Antibody replacements against a bacterial VOC domain-containing protein

A lone tyrosine stood out among the strands and loops that formed the site on this target, a bacterial VOC domain-containing protein. The binder was an antibody Fv with two chains, VH and VL. All structures and effects on binding were a prediction model's estimates, presumably sensible but never measured.

Target sequence: MKFTLVGMAVAAESPAASAAWFAEHFGFVVGVDLGWYVNTQHAEHPNLSLDFVQRDHASWPAVTRGRTVAGTLLAFLVADVDAEFARLSAAGLEVVLPPVTEPWGQRRFQLAGPDGLLVEVLQAVAPDPQWLAENGLGA

Starting Fv: VH: QVQLVQSGAEVKKPGASVKVSCKAFGYPFLIYEIHWVRQAPGQGLEWVGWIDTSDGATNYAQKFQGRVTMTRDTSISTAYMELSRLRSDDTAVYYCARSYRTRLGFYFLDYWGQGTMVTVSS VL: DIQMTQSPSSVSASVGDRVTIACRASQSISIWVNWYQQRPGKAPQLLIYAADRRQSGVPSRFSGSGSGTDFTLTINSLQPEDFATYYCQQGQSDPLTFGGGTKLEIK

The predicted pose of the binder on its target:
Amino acid sequence: MKFTLVGMAVAAESPAASAAWFAEHFGFVVGVDLGWYVNTQHAEHPNLSLDFVQRDHASWPAVTRGRTVAGTLLAFLVADVDAEFARLSAAGLEVVLPPVTEPWGQRRFQLAGPDGLLVEVLQAVAPDPQWLAENGLGA
Amino acid sequence: QVQLVQSGAEVKKPGASVKVSCKAFGYPFLIYEIHWVRQAPGQGLEWVGWIDTSDGATNYAQKFQGRVTMTRDTSISTAYMELSRLRSDDTAVYYCARSYRTRLGFYFLDYWGQGTMVTVSS
Amino acid sequence: DIQMTQSPSSVSASVGDRVTIACRASQSISIWVNWYQQRPGKAPQLLIYAADRRQSGVPSRFSGSGSGTDFTLTINSLQPEDFATYYCQQGQSDPLTFGGGTKLEIK
Repeated sequence: MKFTLVGMAVAAESPAASAAWFAEHFGFVVGVDLGWYVNTQHAEHPNLSLDFVQRDHASWPAVTRGRTVAGTLLAFLVADVDAEFARLSAAGLEVVLPPVTEPWGQRRFQLAGPDGLLVEVLQAVAPDPQWLAENGLGA
Repeated sequence: QVQLVQSGAEVKKPGASVKVSCKAFGYPFLIYEIHWVRQAPGQGLEWVGWIDTSDGATNYAQKFQGRVTMTRDTSISTAYMELSRLRSDDTAVYYCARSYRTRLGFYFLDYWGQGTMVTVSS
Repeated sequence: DIQMTQSPSSVSASVGDRVTIACRASQSISIWVNWYQQRPGKAPQLLIYAADRRQSGVPSRFSGSGSGTDFTLTINSLQPEDFATYYCQQGQSDPLTFGGGTKLEIK
């Protein structure tokens, strides 16, 4: 499969509010606003779109209509996770996992995003060799 | 404070070429296409083509194929349109305008440059 | 190519009047029509995108409607600054195409 854009549509109570949250805090740019649908892209990743669709809108299949976001995490790999934490926590965003260094090689934190969307910010770090050995990943 | 600023008016003879510049300010240059639209004196608007500023891909109206070249310099957020083998009916104001390309494949020209008058006369 | 047929080509009206401008596409373009205003000697400016969405800073007296092939721009309670030429444009596919324009003149 060849494609020129990859995008994710996220169920939202208010597409404009969700888009604004990502625009303000994560550097996304609002493109099209149809009310029930708002498109965003990121200046540094022009082939990625993050879209917000009103959760009751008829463009969703009936079985998915009216639901909040579940079982989904949007992750951002960054150069300095602690600097991003300082910035985002000072802006008042809701922290659901404070910064922690995981044995599998990530330093990460998580925020409550709009409508149940979990947002993670992480930095690659060296994994714990003992954890790797215990899990059959030997490095 | 989105702004597109174009180069100044040009007077050319038939058979010459012209290159018009369009410098972008106040927005992320790489996530918008730059479209070129011309308007002959007293006439309507005619689309010339677009350039994708991220990778340099272009699409030209059939009428201009083989005579128009669109380029950009991302280090200075500037797009260019060059029109060759000019003739008197190329006399027009040439506008650049930006379009945000969505997953929906829809184009709208939300900010326009001030226009560049190109006059082709003997 | 998708042809955009715009009517009327000109209209005379007074300040405070209501004006409706029609645009017809040669094939269905869903809601993918845009409307532009061009004041004399100036570049076009986007008024309405996606049939009915007002661009930021556009007064509420401007409204758009339609889908498929038939679209309208309505200007309620004309102001002196609204005397200009108006263009519709289909944004669905290359080549982008414009209507022939509607010149709105003071009566």

Residues were numbered sequentially along each chain, not by an antibody scheme. At the start, CDR-H3 lay against the target's strands, with VH Leu104 on that tyrosine, Tyr37. CDR-H1 and CDR-H2 met the target loop around Pro46, while VL Tyr49 and Arg53 held target Asp33. Each mutant was compared with the parent sequence, meaning the best design up to that point.

Mutant 1. With VH Arg103Ile, VH Leu104Met and VL Ala50Trp, computed binding went down. VH Arg103 had formed a salt bridge with target Asp51, VH Leu104 had rested on Tyr37, and VL Ala50 had grazed Leu34. The mutant could not be placed reliably on the target, so lost charge, altered shape and added bulk all remained possible causes.

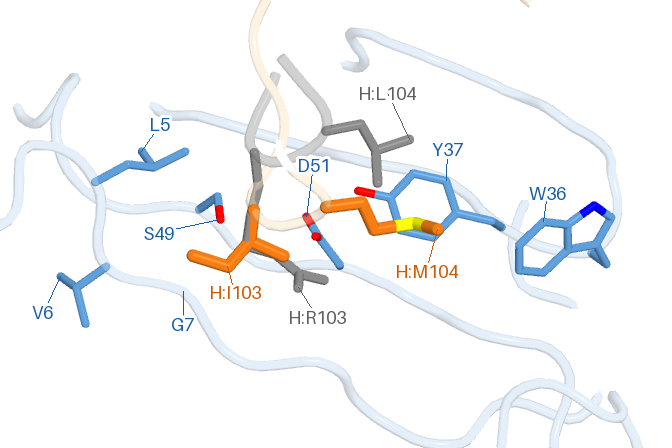
VH Arg103Ile and Leu104Met near target Tyr37 and Asp51, with old side chains in gray, new ones in orange and target residues in blue. Each close-up shows one of several predicted models, with close polar atoms joined by dashes; the description keeps to bonds found in a majority of the models.

Mutant 2. Combining VH Tyr100Arg, Arg103Lys and Phe108Ser with VL Arg53Tyr gave a poorer predicted binder. The replacements disturbed much of the interface: the hydrogen bonds of VH Tyr100, the contact of VH Phe108 with target Val32, and the salt bridges to target Asp51 and Asp33. No dependable structure of the complex emerged, and no single replacement could be blamed.

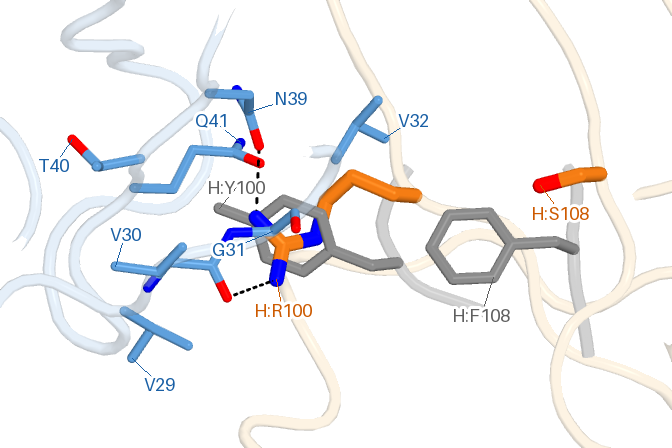
VH Tyr100Arg and Phe108Ser near target Val29, Val32, Asn39 and Gln41.

Mutant 3. VH Tyr100His alone made predicted binding stronger. The tyrosine had hydrogen-bonded to target Asn39 and Gln41 and to the backbone of Val29, whereas the histidine simply lay against Gly31 and Val32. The smaller ring may have fitted this strand more easily, but the contacts did not readily explain the gain. This mutant became the parent sequence.

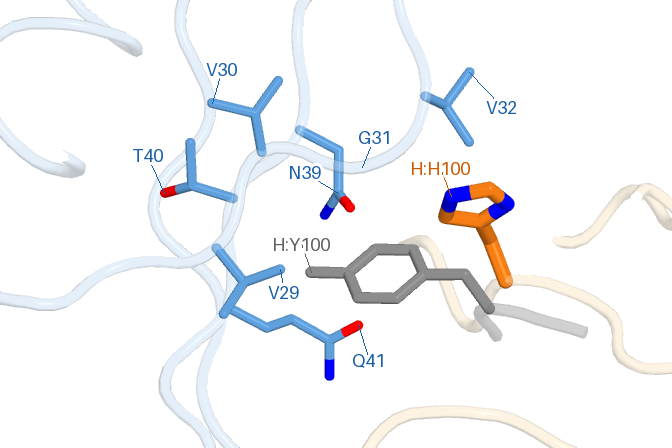
VH Tyr100His beside target Gly31, Val32, Asn39 and Gln41.

Mutant 4. After VH Arg103Phe, computed binding went up. The arginine's salt bridge to target Asp51 gave way to a ring lying across Leu5, Val6, Gly7 and Ser49. Glycine leaves a strand's surface open, and covering that patch was probably worth more than a charge pair competing with water. Elsewhere, VH Leu104 gained contact with target Leu34, and VH Ser54 lost contact with Pro46. The phenylalanine was carried forward.

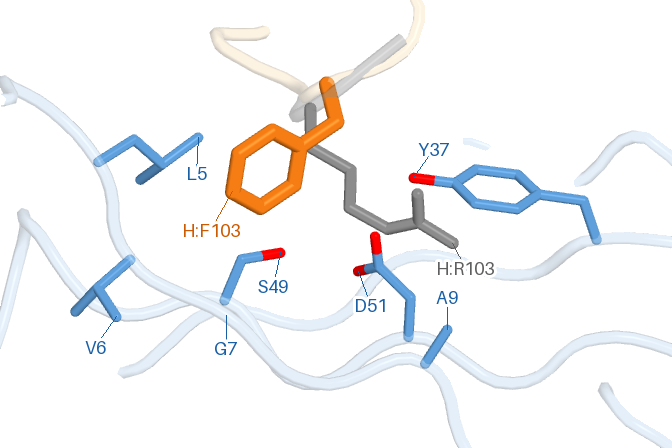
VH Arg103Phe with target Leu5, Val6, Gly7, Ser49 and Asp51.

Mutant 5. VH Ile31Val, Arg101Ile, Thr102Pro and Phe106Tyr together left predicted binding far weaker. In the parent sequence, VH Ile31 touched target Val29, Gln41 and Pro46, VH Arg101 hydrogen-bonded to the Pro46 backbone, and VH Thr102 sat on Val32 and Asn39. Proline restricts the backbone and might have distorted CDR-H3, although the modelled complex was too uncertain to show this.

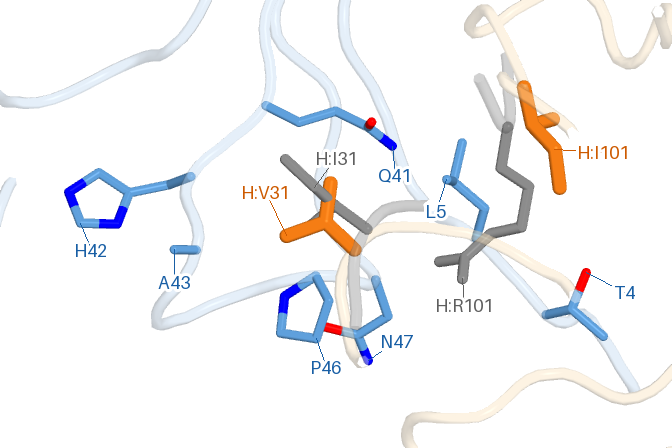
VH Ile31Val and Arg101Ile near target Gln41, Ala43, Pro46 and Asn47.

Mutant 6. The set of VH Ile31Val, His100Gln and Leu104Val produced a much poorer predicted binder. The glutamine made hydrogen bonds to target Asn39, Gln41 and the Val32 backbone. Both valines, however, reached less far than the residues they replaced: VH position 31 lost target Val29, and VH position 104 lost Val32 and Leu34. The new polar bonds apparently did not make up for reduced hydrophobic cover.

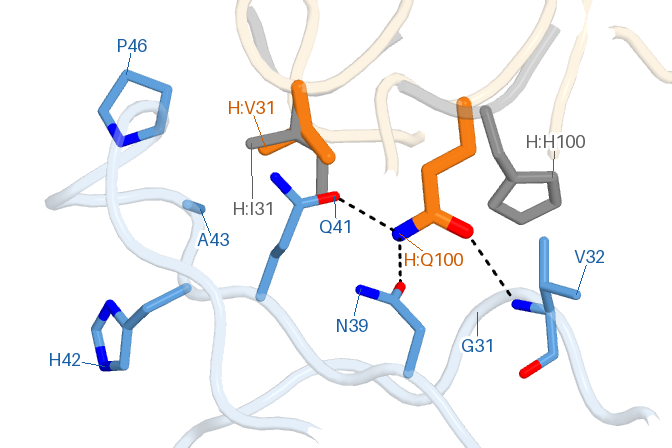
VH Ile31Val and His100Gln with target Val32, Asn39, Gln41 and Pro46.

Mutant 7. When VH His100Asn, Phe103Gln and Leu104Val were joined by VL Arg53Tyr, computed binding went down sharply. The ring over target Leu5 to Gly7 was gone, as was the VL arginine that had hydrogen-bonded to the target's Leu34 backbone. These losses plausibly mattered, but there was no trustworthy arrangement from which to read new contacts.

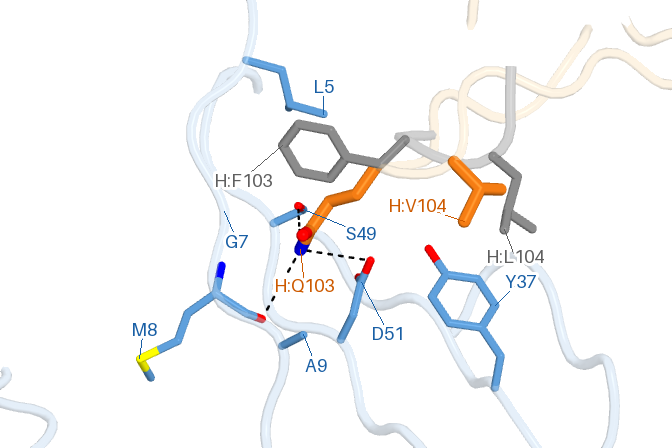
VH Phe103Gln and Leu104Val near target Leu5, Gly7, Tyr37 and Ser49.

Mutant 8. VH Phe106Met left predicted binding about the same. The phenylalanine had only brushed target Val32, and the methionine made no lasting contact, which suggested that little depended on this ring. The parent sequence was retained.

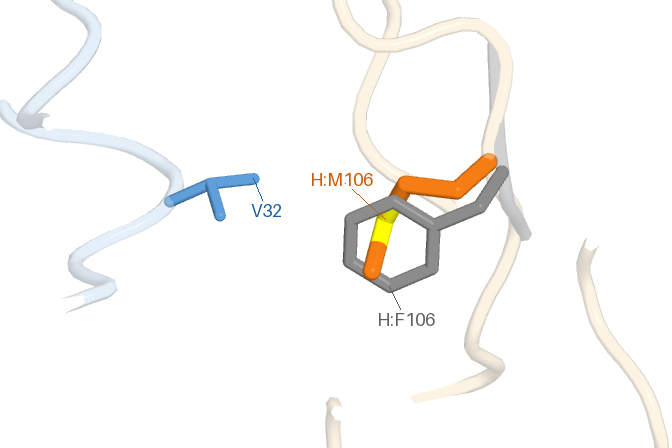
VH Phe106Met beside target Val32.

Mutant 9. With VH Ser54Thr, VH Phe103Ser and VL Arg53Leu, predicted binding was far weaker. Serine was too small to cover the patch under VH Phe103, and a leucine side chain could not donate the hydrogen bond to target Leu34. As in mutant 7, both positions changed together and the Fv found no convincing placement, so their shares of the loss were unknown.

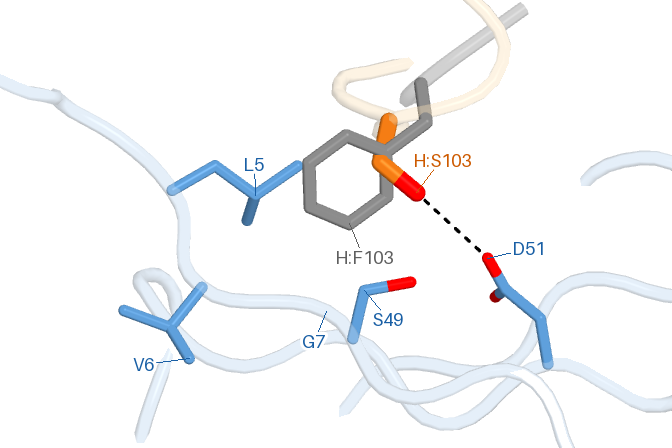
VH Phe103Ser near target Leu5, Val6, Gly7 and Ser49.

Mutant 10. VH Ile31Leu, Ser54Asn and His100Arg, together with VL Asp52Asn, gave a better predicted binder. VH Leu31 added target Ala43 to the isoleucine's contacts. VH Asn54 leaned on target Pro46 and hydrogen-bonded to Asn47, which the serine had scarcely reached. VH Arg100 kept the histidine's contacts with target Gly31 and Val32 while bonding to Asn39, Gln41 and the Val29 backbone, as suits a long stem with a tip rich in hydrogen-bond donors. VH Pro28 also gained target Val29, while VL position 52 stayed off the target. None of the replacements was isolated, and all entered the parent sequence.

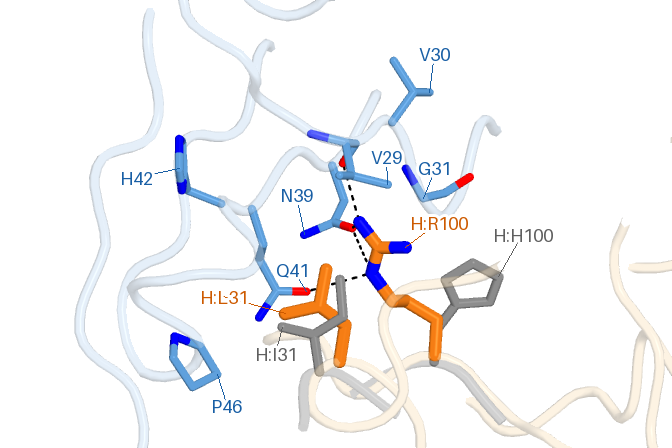
VH Ile31Leu and His100Arg with target Val29, Gly31, Asn39, Gln41 and Pro46.

Mutant 11. On its own, VH Phe103Lys sent computed binding down. The lysine lay against target Asp51 and gave up Leu5, Val6, Gly7 and Ser49. Together with mutant 4, this implied that covering the strand mattered more than offering a positive charge to the nearby aspartate.

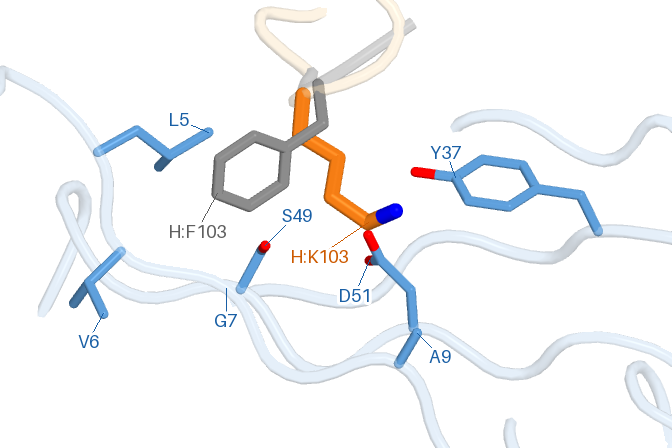
VH Phe103Lys with target Leu5, Gly7, Ser49 and Asp51.

Mutant 12. Following VL Gln92His, computed binding was essentially unchanged. Neither side chain at this CDR-L3 position engaged the target consistently, which fitted the neutral result. The glutamine stayed.

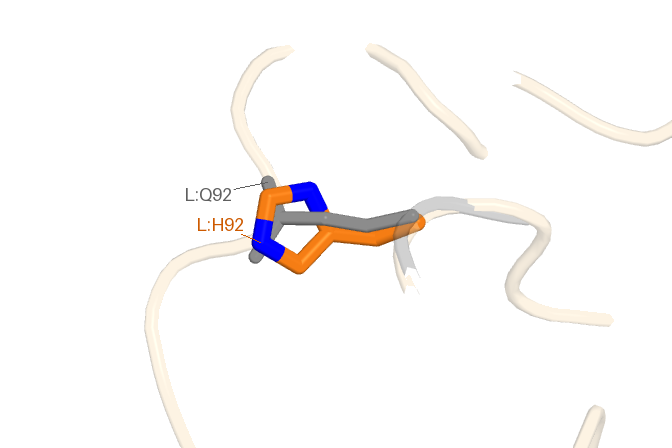
VL Gln92His, with no target residue close enough to be drawn.

Mutant 13. VH Phe103Gly made predicted binding weaker. Of the ring's contacts, only a faint touch on target Leu5 remained. Simply removing the positive charge therefore seemed insufficient to explain mutant 4. The ring itself probably contributed, although glycine may also have loosened the loop.

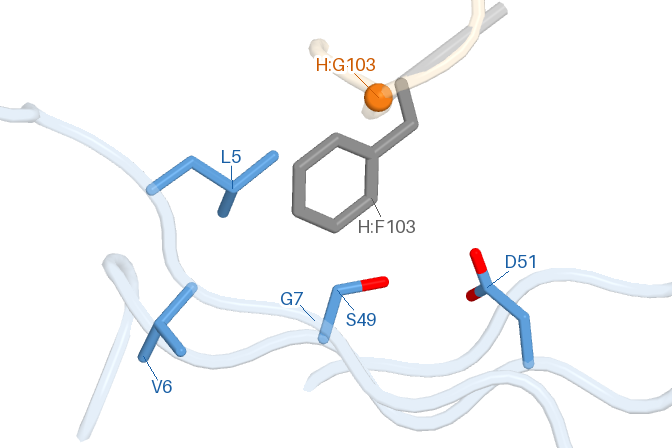
VH Phe103Gly near target Leu5, Val6, Gly7 and Ser49.

Mutant 14. With VH Glu33Tyr, VH Tyr107His and VL Arg54Leu, computed binding went up. These positions, in CDR-H1, CDR-H3 and CDR-L2 respectively, had no persistent target contact before or after, so the contacts did not explain the gain. An indirect effect on loop shape was possible. All three replacements were kept.

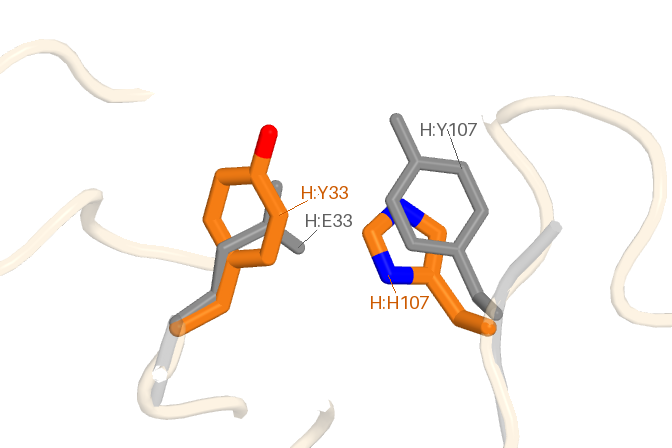
VH Glu33Tyr and Tyr107His, with no target residue close enough to be drawn.

Mutant 14 was the best design overall, a far better predicted binder than the starting Fv, with a confidently modelled interface. It carried VH Ile31Leu, Glu33Tyr, Ser54Asn, Tyr100Arg, Arg103Phe and Tyr107His, plus VL Asp52Asn and Arg54Leu.

Final Fv: VH: QVQLVQSGAEVKKPGASVKVSCKAFGYPFLLYYIHWVRQAPGQGLEWVGWIDTNDGATNYAQKFQGRVTMTRDTSISTAYMELSRLRSDDTAVYYCARSRRTFLGFHFLDYWGQGTMVTVSS VL: DIQMTQSPSSVSASVGDRVTIACRASQSISIWVNWYQQRPGKAPQLLIYAANRLQSGVPSRFSGSGSGTDFTLTINSLQPEDFATYYCQQGQSDPLTFGGGTKLEIK

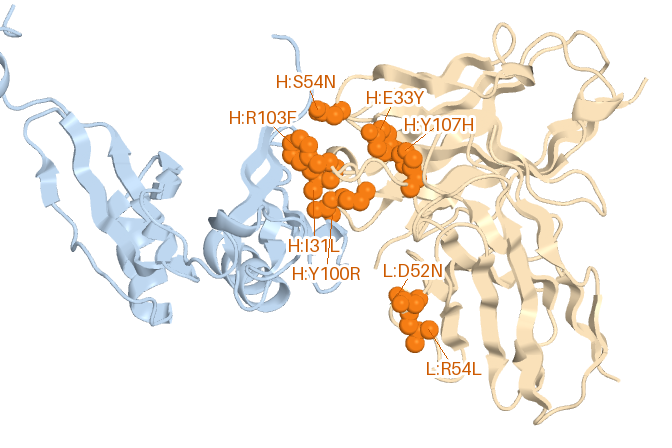
The final complex, with the target in pale blue, the binder in pale orange and side chains that differ from the start as orange spheres.

Against this target, the predictions most clearly favored phenylalanine at VH 103, spread over target Leu5, Val6, Gly7 and Ser49. At VH 100, histidine outdid tyrosine, and the best design used an arginine that both covered target Gly31 and Val32 and bonded to Asn39 and Gln41. That arginine was favored only as part of a group, with leucine at VH 31 and asparagine at VH 54 against the target's Pro46 loop.

The rest of the modelled interface rested largely on hydrophobic VH Leu104 and Phe108 over target Tyr37 and Val32, on VH Arg101 and Thr102 at Pro46 and Asn39, and on the hydrogen-bond donors VL Tyr49 and Arg53 at Asp33. The predictions disfavored a positive charge or glycine at VH 103, as well as combinations that shortened VH 31 or 104 to valine, put proline at VH 102 or removed VL Arg53.